The target was a DUF493 domain-containing protein from Bacteroidota.

Target sequence: MEPSQFRDLLNENNAWPSVYMFKFICPSDASTIAEVKGLFQGEISDLVMRDSSNGNYVSITIKTRVHDAGEVITYYEKASHIKGLMAL

Starting minibinder sequence: DKATPEDAAKALQIILKNAEKVAEELRKSKSPDFHNIVLEEVEEKMKERGVSEKMIKAVLDFLREQIQ

Modelled complex:
């Protein structure tokens, strides 16, 4: 999906400012989890982590206040540099 | 009153950052552990966004097909 298309979808389906829910999945690795949390330094309204049934993966759900679609896109771009992380 | 395949695809693109990437990762992985946590979290994200139960089922069925 093109970045401008994602921006349009975000604007069509959200009112700004708002609390946006980010979900990530990665292997259960403390270093990777710390990297994800670091992206949202000081901005987290809510953080929930859940282990997969066998403990090989963790989901990280972060709710944070965002002011526009550009801010959401920026978080996803920063997250894309974290190895092993899948953004939902 | 029933979601079409086109409606399901559009809903998936709105909810997921990159629906094609998620489908690709589901096809690549042989881990039931990975498959299950992905499906559960996509479902939760859809519920948080207020997606109808019919649409949630359609999206999850599509994603489960990628695993097989």
């Amino acid at each position: 999906m093109e970045p401008s298309q994602f921006r349009d979808l975000l604007n069509e389906n959200n009112a700004w400012p708002s609390v946006y829910m980010f979900k990530f999945i990665c292997p259960s690795d403390a270093s990777t989890i710390a990297e994800v949390k670091g992206l949202f330094q000081g901005e987290i309204s809510d953080l929930v982590m859940r282990d997969s049934s066998n403990g090989n993966y963790v989901s990280i759900t972060i709710k944070t206040r965002v002011h526009d679609a550009g801010e959401v896109i920026t978080y996803y771009e920063k997250a894309s540099h974290i190895k092993g992380l899948m953004a939902l | 009153d029933k979601a079409t395949p086109e409606d399901a695809a559009k809903a998936l693109q709105i909810i997921l950052k990159n629906a094609e990437k998620v489908a690709e990762e589901l096809r690549k992985s042989k881990s039931p552990d990975f498959h299950n946590i992905v499906l559960e979290e996509v479902e939760e994200k859809m519920k948080e966004r207020g997606v109808s139960e019919k649409m949630i089922k359609a999206v999850l069925d599509f994603l489960r097909e990628q695993i097989q």

All structures and binding effects described here were computed predictions, not experimental measurements.

## Design 1: E40D

The change E40D shortened binder Glu40, which formed a salt bridge with target Arg50. Predicted binding was essentially unchanged, and the starting sequence remained the current lead. Asp40 kept the bridge, suggesting that the flexible arginine could meet an acid of either length.

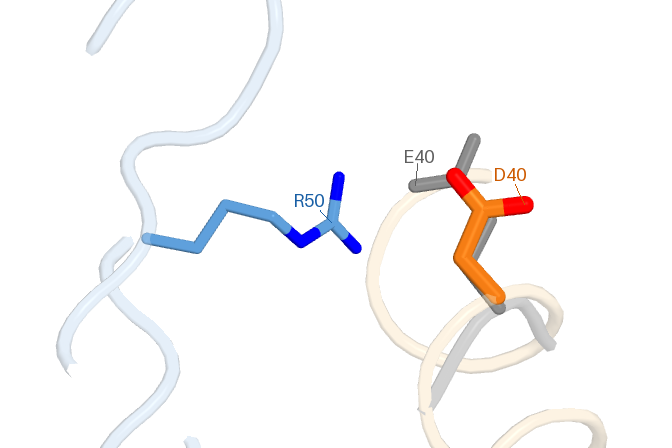
E40D beside target Arg50, with the old side chain in gray, the new one in orange and the target residue in blue. The close-ups each come from a single predicted structure, whose polar contacts are dashed; only those that persist from model to model count as bonds in the text.

## Design 2: I14V

I14V trimmed binder Ile14, a loop residue resting against target Asn13. The design was level with the current lead by the score and was not kept. Val14 still reached that asparagine, so the missing carbon probably contributed little.

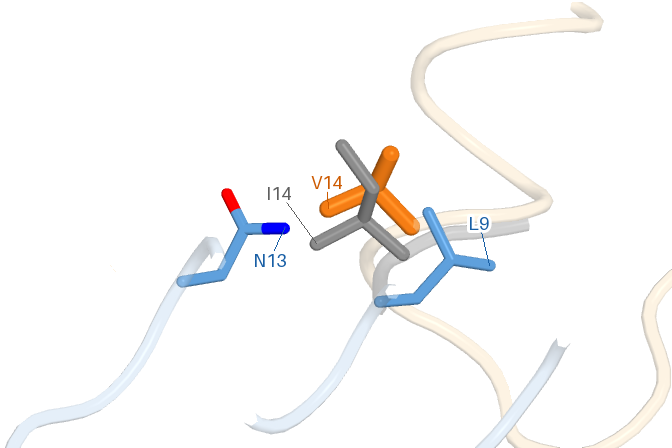
I14V with target Leu9 and Asn13.

## Design 3: V38W, E41Y, V42W

V38W, E41Y and V42W placed aromatic rings along binder helix 3. Binder Val38 had touched target Ile25 and Met86, and binder Val42 target Leu88. Binder Glu41 had formed salt bridges with target Lys23 and Arg50, hydrogen-bonded to Ser59 and lain against Ile25.

The combination was predicted to destabilize the complex severely. The binder could not be placed reliably, so its new contacts were unknown. Crowding and loss of the acid were both plausible causes.

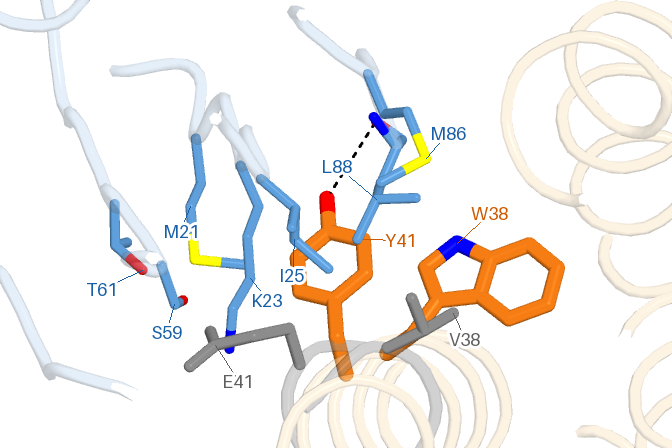
E41Y and V38W among target residues including Lys23, Ile25, Ser59 and Met86.

## Design 4: D33S, K45G, R49Q

D33S, K45G and R49Q removed charges from helix 3. Binder Asp33 had hydrogen-bonded with the target loop from Ser52 to Asn56. Binder Lys45 had contacted target Met21, Lys23 and Leu88, while binder Arg49 bonded to the backbone of target Asn13.

Modelled binding hardly moved, and the current lead stayed. Binder Ser33 bonded to target Asn54, while Gly45 and Gln49 only grazed the target. A new hydrogen bond from binder Asn18 to the backbone of target Ala87 may have helped offset the losses.

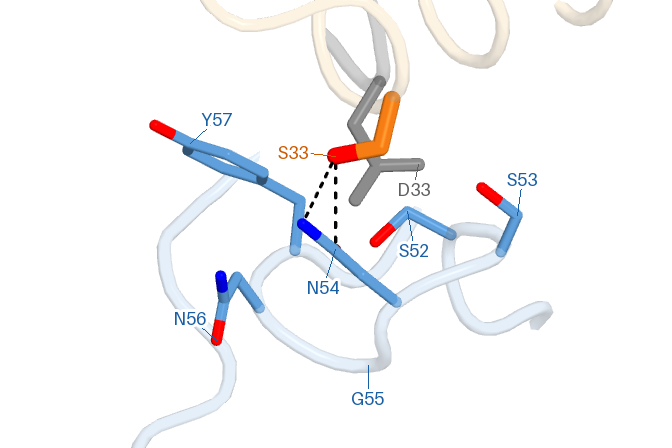
D33S beside the target segment from Ser52 to Tyr57.

## Design 5: F34N, I37A, E44P

This design combined F34N, I37A and E44P. Binder Phe34 had lain against target Ile25, Tyr57 and Met86, and binder Ile37 against target Ile25, Ser52 and Tyr57 through Ser59. Binder Glu44 had paired with target Lys23.

By the score, the result was far inferior, and no dependable arrangement of the complex emerged. Less hydrophobic burial or a proline distorting helix 3 could have been responsible, but these effects were not separated.

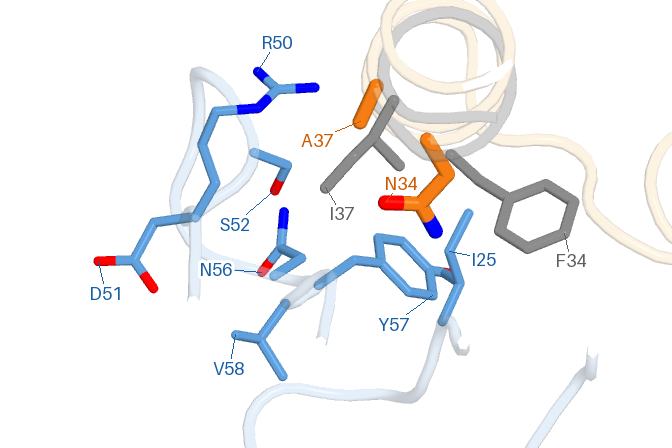
I37A and F34N laid onto the earlier design's pose, near target Ile25, Ser52 and Tyr57.

## Design 6: V22T, F34R, E40Y

V22T, F34R and E40Y replaced binder Val22, which touched target Leu88 from helix 2, binder Phe34 on the hydrophobic patch, and binder Glu40 opposite target Arg50. The set was predicted to be about neutral and was not adopted.

Binder Thr22 made little contact, Arg34 lay against target Tyr57, and binder Tyr40 met target Arg50, which lost its bridges to binder positions 40 and 41. Arginine's long, flat-ended side chain may have partly substituted for the phenyl ring.

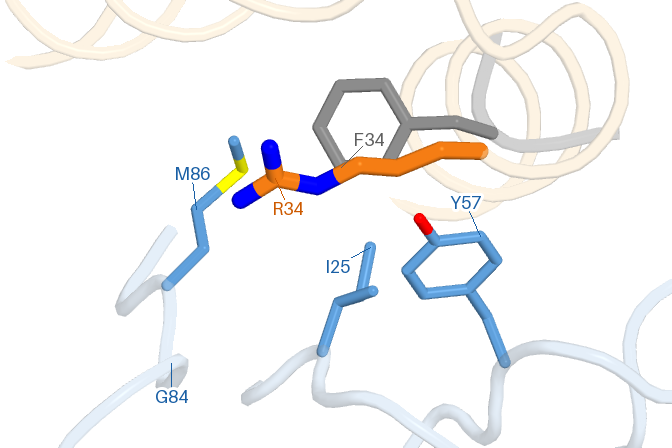
F34R with target Ile25, Tyr57, Gly84 and Met86.

## Design 7: I14F

I14F enlarged binder Ile14, the loop residue touching target Asn13. The score could scarcely distinguish it from the current lead, which was retained. Phe14 leaned on target Leu9 instead, apparently exchanging one modest contact for another.

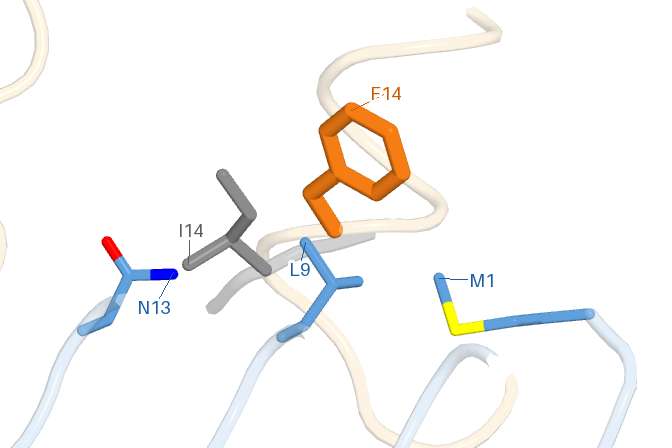
I14F with target Met1, Leu9 and Asn13.

## Design 8: F34D, K45R, E48N

F34D, K45R and E48N altered binder Phe34 on the hydrophobic patch, binder Lys45 beside target Leu88, and binder Glu48, which touched target Met21 and paired with Lys63. Together they were predicted to impair binding greatly.

Binder Asp34 bonded to target Asn54 and Asn56 but left Ile25 and Met86. Binder Arg45 gained hydrogen bonds to target Tyr20 and Tyr76, whereas binder Asn48 merely brushed target Met21. The new polar contacts perhaps could not repay the lost packing and salt bridge.

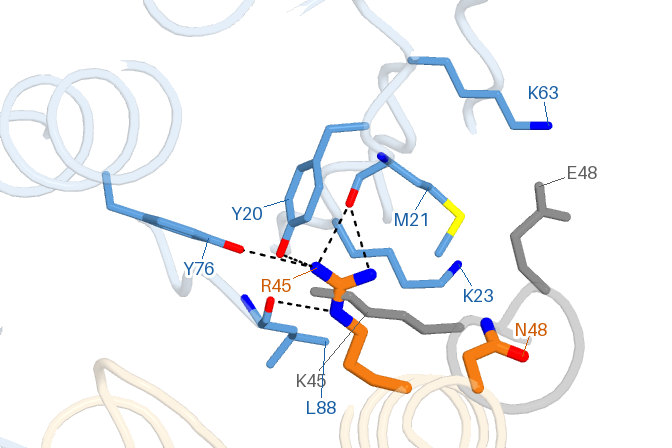
K45R and E48N near target Tyr20, Met21, Lys63, Tyr76 and Leu88.

## Design 9: E48Y

E48Y replaced binder Glu48, with its contact to target Met21 and salt bridge to Lys63. The change was predicted to stabilize the complex, and this design became the current lead.

Tyr48 packed against both target residues. Methionine and the hydrocarbon stem of lysine offer nonpolar surface, and covering them with a ring was probably worth more than an ion pair competing with water.

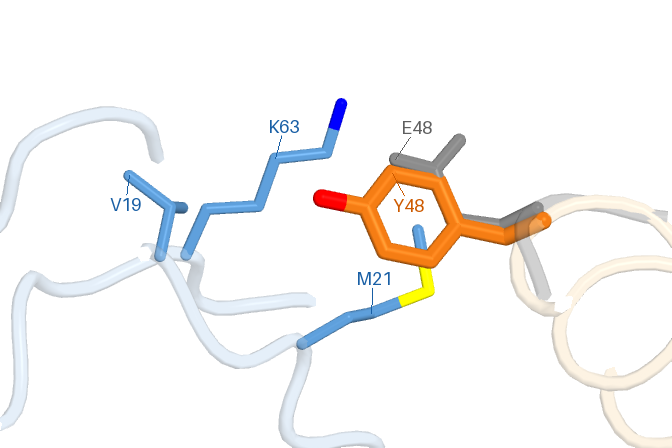
E48Y with target Val19, Met21 and Lys63.

## Design 10: E41W

With E48Y carried forward, E41W replaced binder Glu41, the polar partner of target Lys23, Arg50 and Ser59. It was predicted to impair binding sharply.

Trp41 spread across target Lys23 through Ile25 and Met86 through Leu88, but the salt bridges and the serine hydrogen bond disappeared. Broad packing apparently could not replace a well-placed carboxylate, a reading also consistent with design 3.

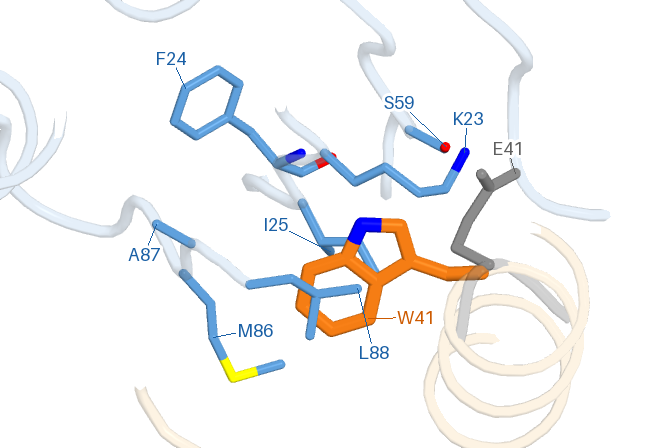
E41W among target residues including Lys23, Ile25, Ser59 and Leu88.

## Design 11: E44D

E44D shortened binder Glu44, which lay against target Lys23 and formed a salt bridge with it. Computed stability stayed about the same, so the change was not carried forward. Asp44 preserved both interactions, suggesting that length mattered little here.

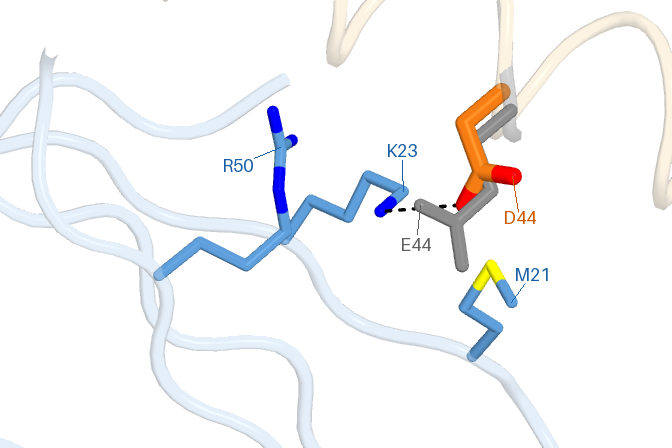
E44D with target Met21, Lys23 and Arg50.

## Design 12: E44G

E44G removed the binder's Glu44 side chain, opposite target Lys23, altogether. The design roughly tied with the current lead by the score and did not replace it.

Gly44 hardly reached the lysine. The lost bridge therefore seemed dispensable, perhaps because binder Glu41 already paired with the same target residue.

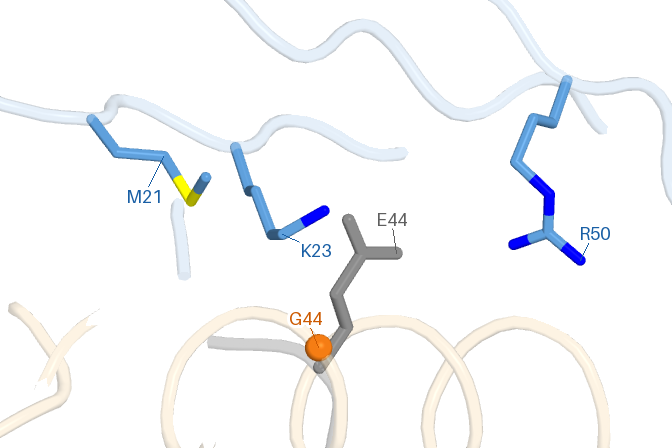
E44G near target Met21, Lys23 and Arg50.

## Design 13: K10R

K10R changed binder Lys10, a helix 1 residue then without persistent target contact. No appreciable effect on binding was predicted, and lysine was retained. Arg10 also found no lasting partner, which likely explained why this charge-preserving exchange made so little difference.

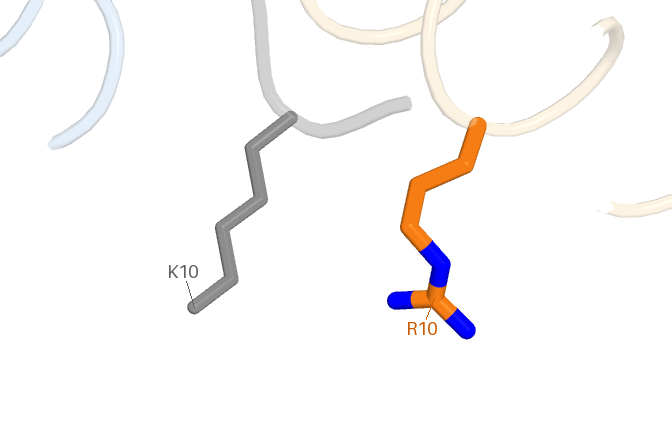
K10R with the old binder laid onto the new pose and no target residue close enough to draw.

## Design 14: F34L

F34L exchanged the ring of binder Phe34, against target Ile25, Tyr57 and Met86, for a branched aliphatic group. Predicted binding held steady, leaving the current lead in place. Leu34 kept only the contact with target Tyr57, suggesting, as design 6 had, that the full phenyl footprint was not essential in these backgrounds.

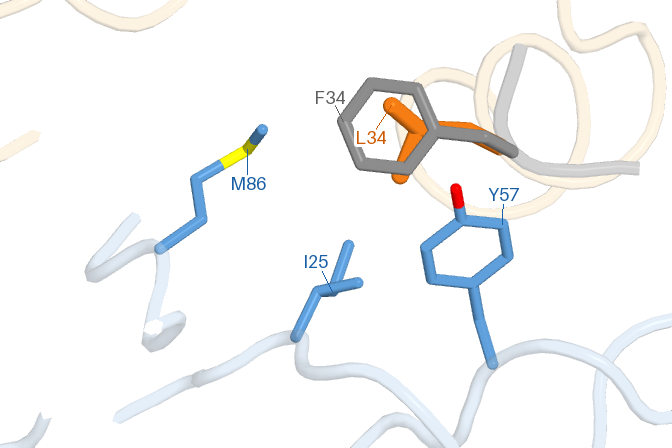
F34L with target Ile25, Tyr57 and Met86.

## Design 15: V22S

V22S altered binder Val22, which in the current lead only skimmed target Met86, Ala87 and Leu88. The design was inferior by the score.

Ser22 remained marginal, while binder Lys17 lost contact with target Tyr76 and binder Ile37 with target Tyr57. Local contacts explained little. Since threonine had been tolerated alongside other changes, a branched side chain may have helped seat the helices.

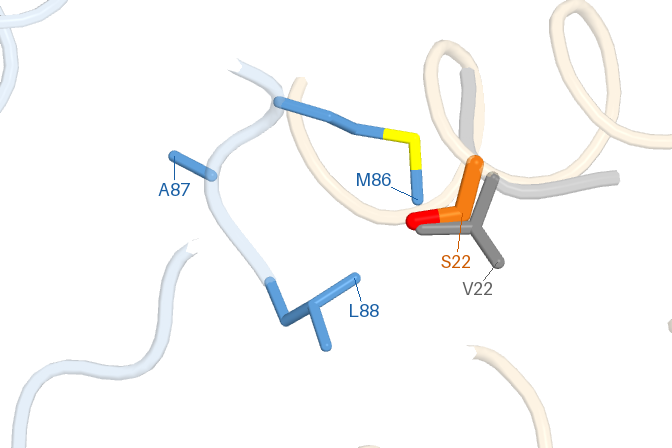
V22S with target Met86, Ala87 and Leu88.

## Design 16: Q13N, I15S, F62L

Q13N, I15S and F62L came together. Binder Gln13 had touched target Met1, whereas binder Ile15 in the same loop and Phe62 in helix 4 had no consistent target partner. The design was predicted to improve binding greatly and became the current lead, carrying these changes with E48Y.

Binder Asn13 hydrogen-bonded to target Asn14 and, through its own backbone, to target Tyr20. Binder Ser15 met target Phe6, binder Ile14 moved to target Leu88, and binder Lys45 gained bonds to target Tyr20 and the Met21 backbone. Binder Lys17 left target Phe6 and Tyr76. The loop seemed to have settled into a better fit, although no single change could be credited.

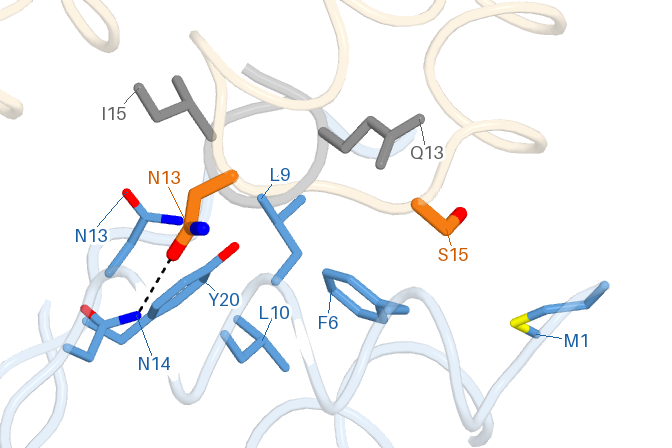
Q13N and I15S with the old binder laid onto the new pose, near target Met1, Phe6, Asn14 and Tyr20.

## Design 17: N13Q

N13Q restored glutamine in place of binder Asn13, the partner of target Asn14 and Tyr20. The two designs were comparable by the score, and asparagine stayed.

Binder Gln13 touched target Asn13 and kept the backbone bond to target Tyr20, while binder Arg49 picked up target Asn14. The preceding gain thus probably depended more on I15S, F62L or both.

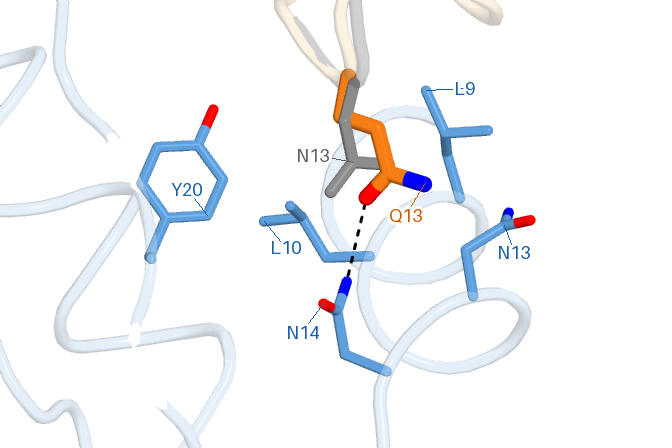
Binder change N13Q with target Leu9, Leu10, Asn13, Asn14 and Tyr20.

## Design 18: F34Y

F34Y added a hydroxyl to binder Phe34, which still met target Ile25, Tyr57 and Met86. This was predicted to destabilize the complex markedly.

Tyr34 lost the methionine contact, and distant binder Asn13 lost its bonds to target Asn14 and Tyr20. A hydroxyl on a rigid ring may have shifted the binder in a way that leucine or flexible arginine had not, although those were tried before the loop changed.

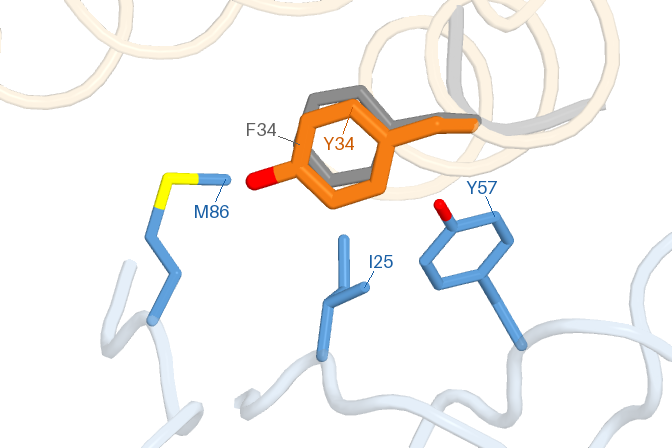
F34Y beside target Ile25, Tyr57 and Met86.

## Design 19: N13V, S15W, D33N

N13V, S15W and D33N replaced binder Asn13, bonded to target Asn14 and Tyr20, binder Ser15, against target Phe6, and binder Asp33, at the target's Ser52 loop. The score placed this design as far inferior to the current lead.

Binder Val13 touched target Met1, binder Trp15 met target Asn13, and binder Ile14 left target Leu88. Binder Asn33 contacted only target Ser53 and Asn54. Because design 4 had tolerated losing the aspartate, disruption of the binder loop seemed the likelier cause, though it was not isolated.

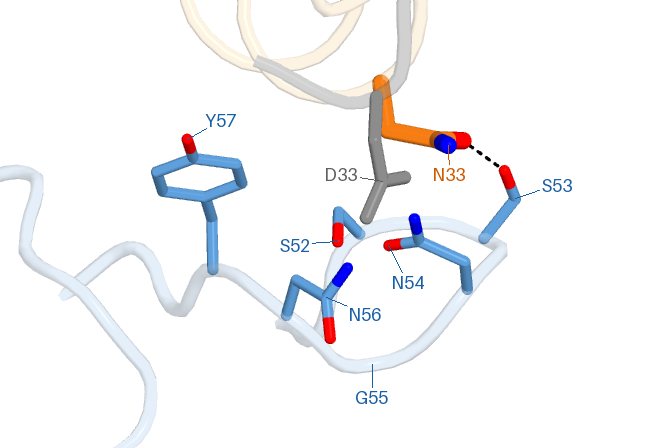
D33N beside target Ser52 through Tyr57.

## The final sequence and what the predictions favored

Design 16, carrying Q13N, I15S, E48Y and F62L, was the best overall and far superior to the start by the score.

Final sequence: DKATPEDAAKALNISLKNAEKVAEELRKSKSPDFHNIVLEEVEEKMKYRGVSEKMIKAVLDLLREQIQ

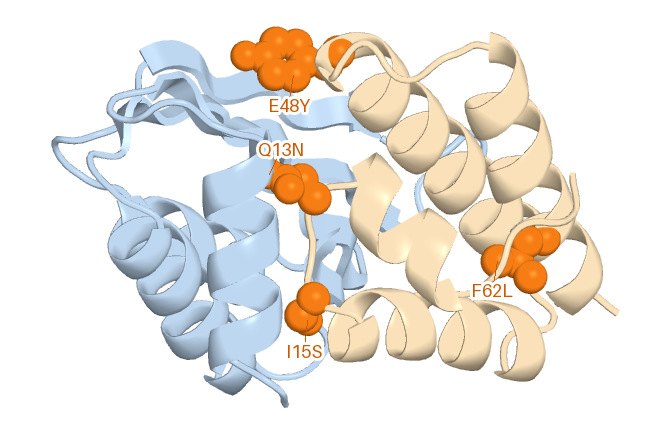
The final complex, with the target in pale blue, the binder in pale orange and side chains differing from the start as orange spheres.

The predictions favored a binder helix laid across the target's strands, with mixed chemistry. Binder position 41 suited an acid facing target Lys23, Arg50 and Ser59, while position 48 suited tyrosine against target Met21 and Lys63. Binder Ile37, Val38 and Val42 supplied compact nonpolar packing around target Ile25, Met86 and Leu88, though none was changed alone. Binder position 34 accepted phenylalanine or, in an earlier background, leucine, and position 22 preferred valine to serine.

The models also favored a binder loop reaching target Phe6, Tyr20 and Leu88, seen with binder Ser15 and Leu62 together and either amide at position 13. The acids at binder positions 40 and 44 appeared more negotiable. The single changes to avoid were tryptophan at binder position 41, tyrosine at 34 and serine at 22. Combinations that loaded helix 3 with large rings, stripped its nonpolar face while adding proline, or included aspartate at 34 or tryptophan at 15 were also predicted to impair binding strongly.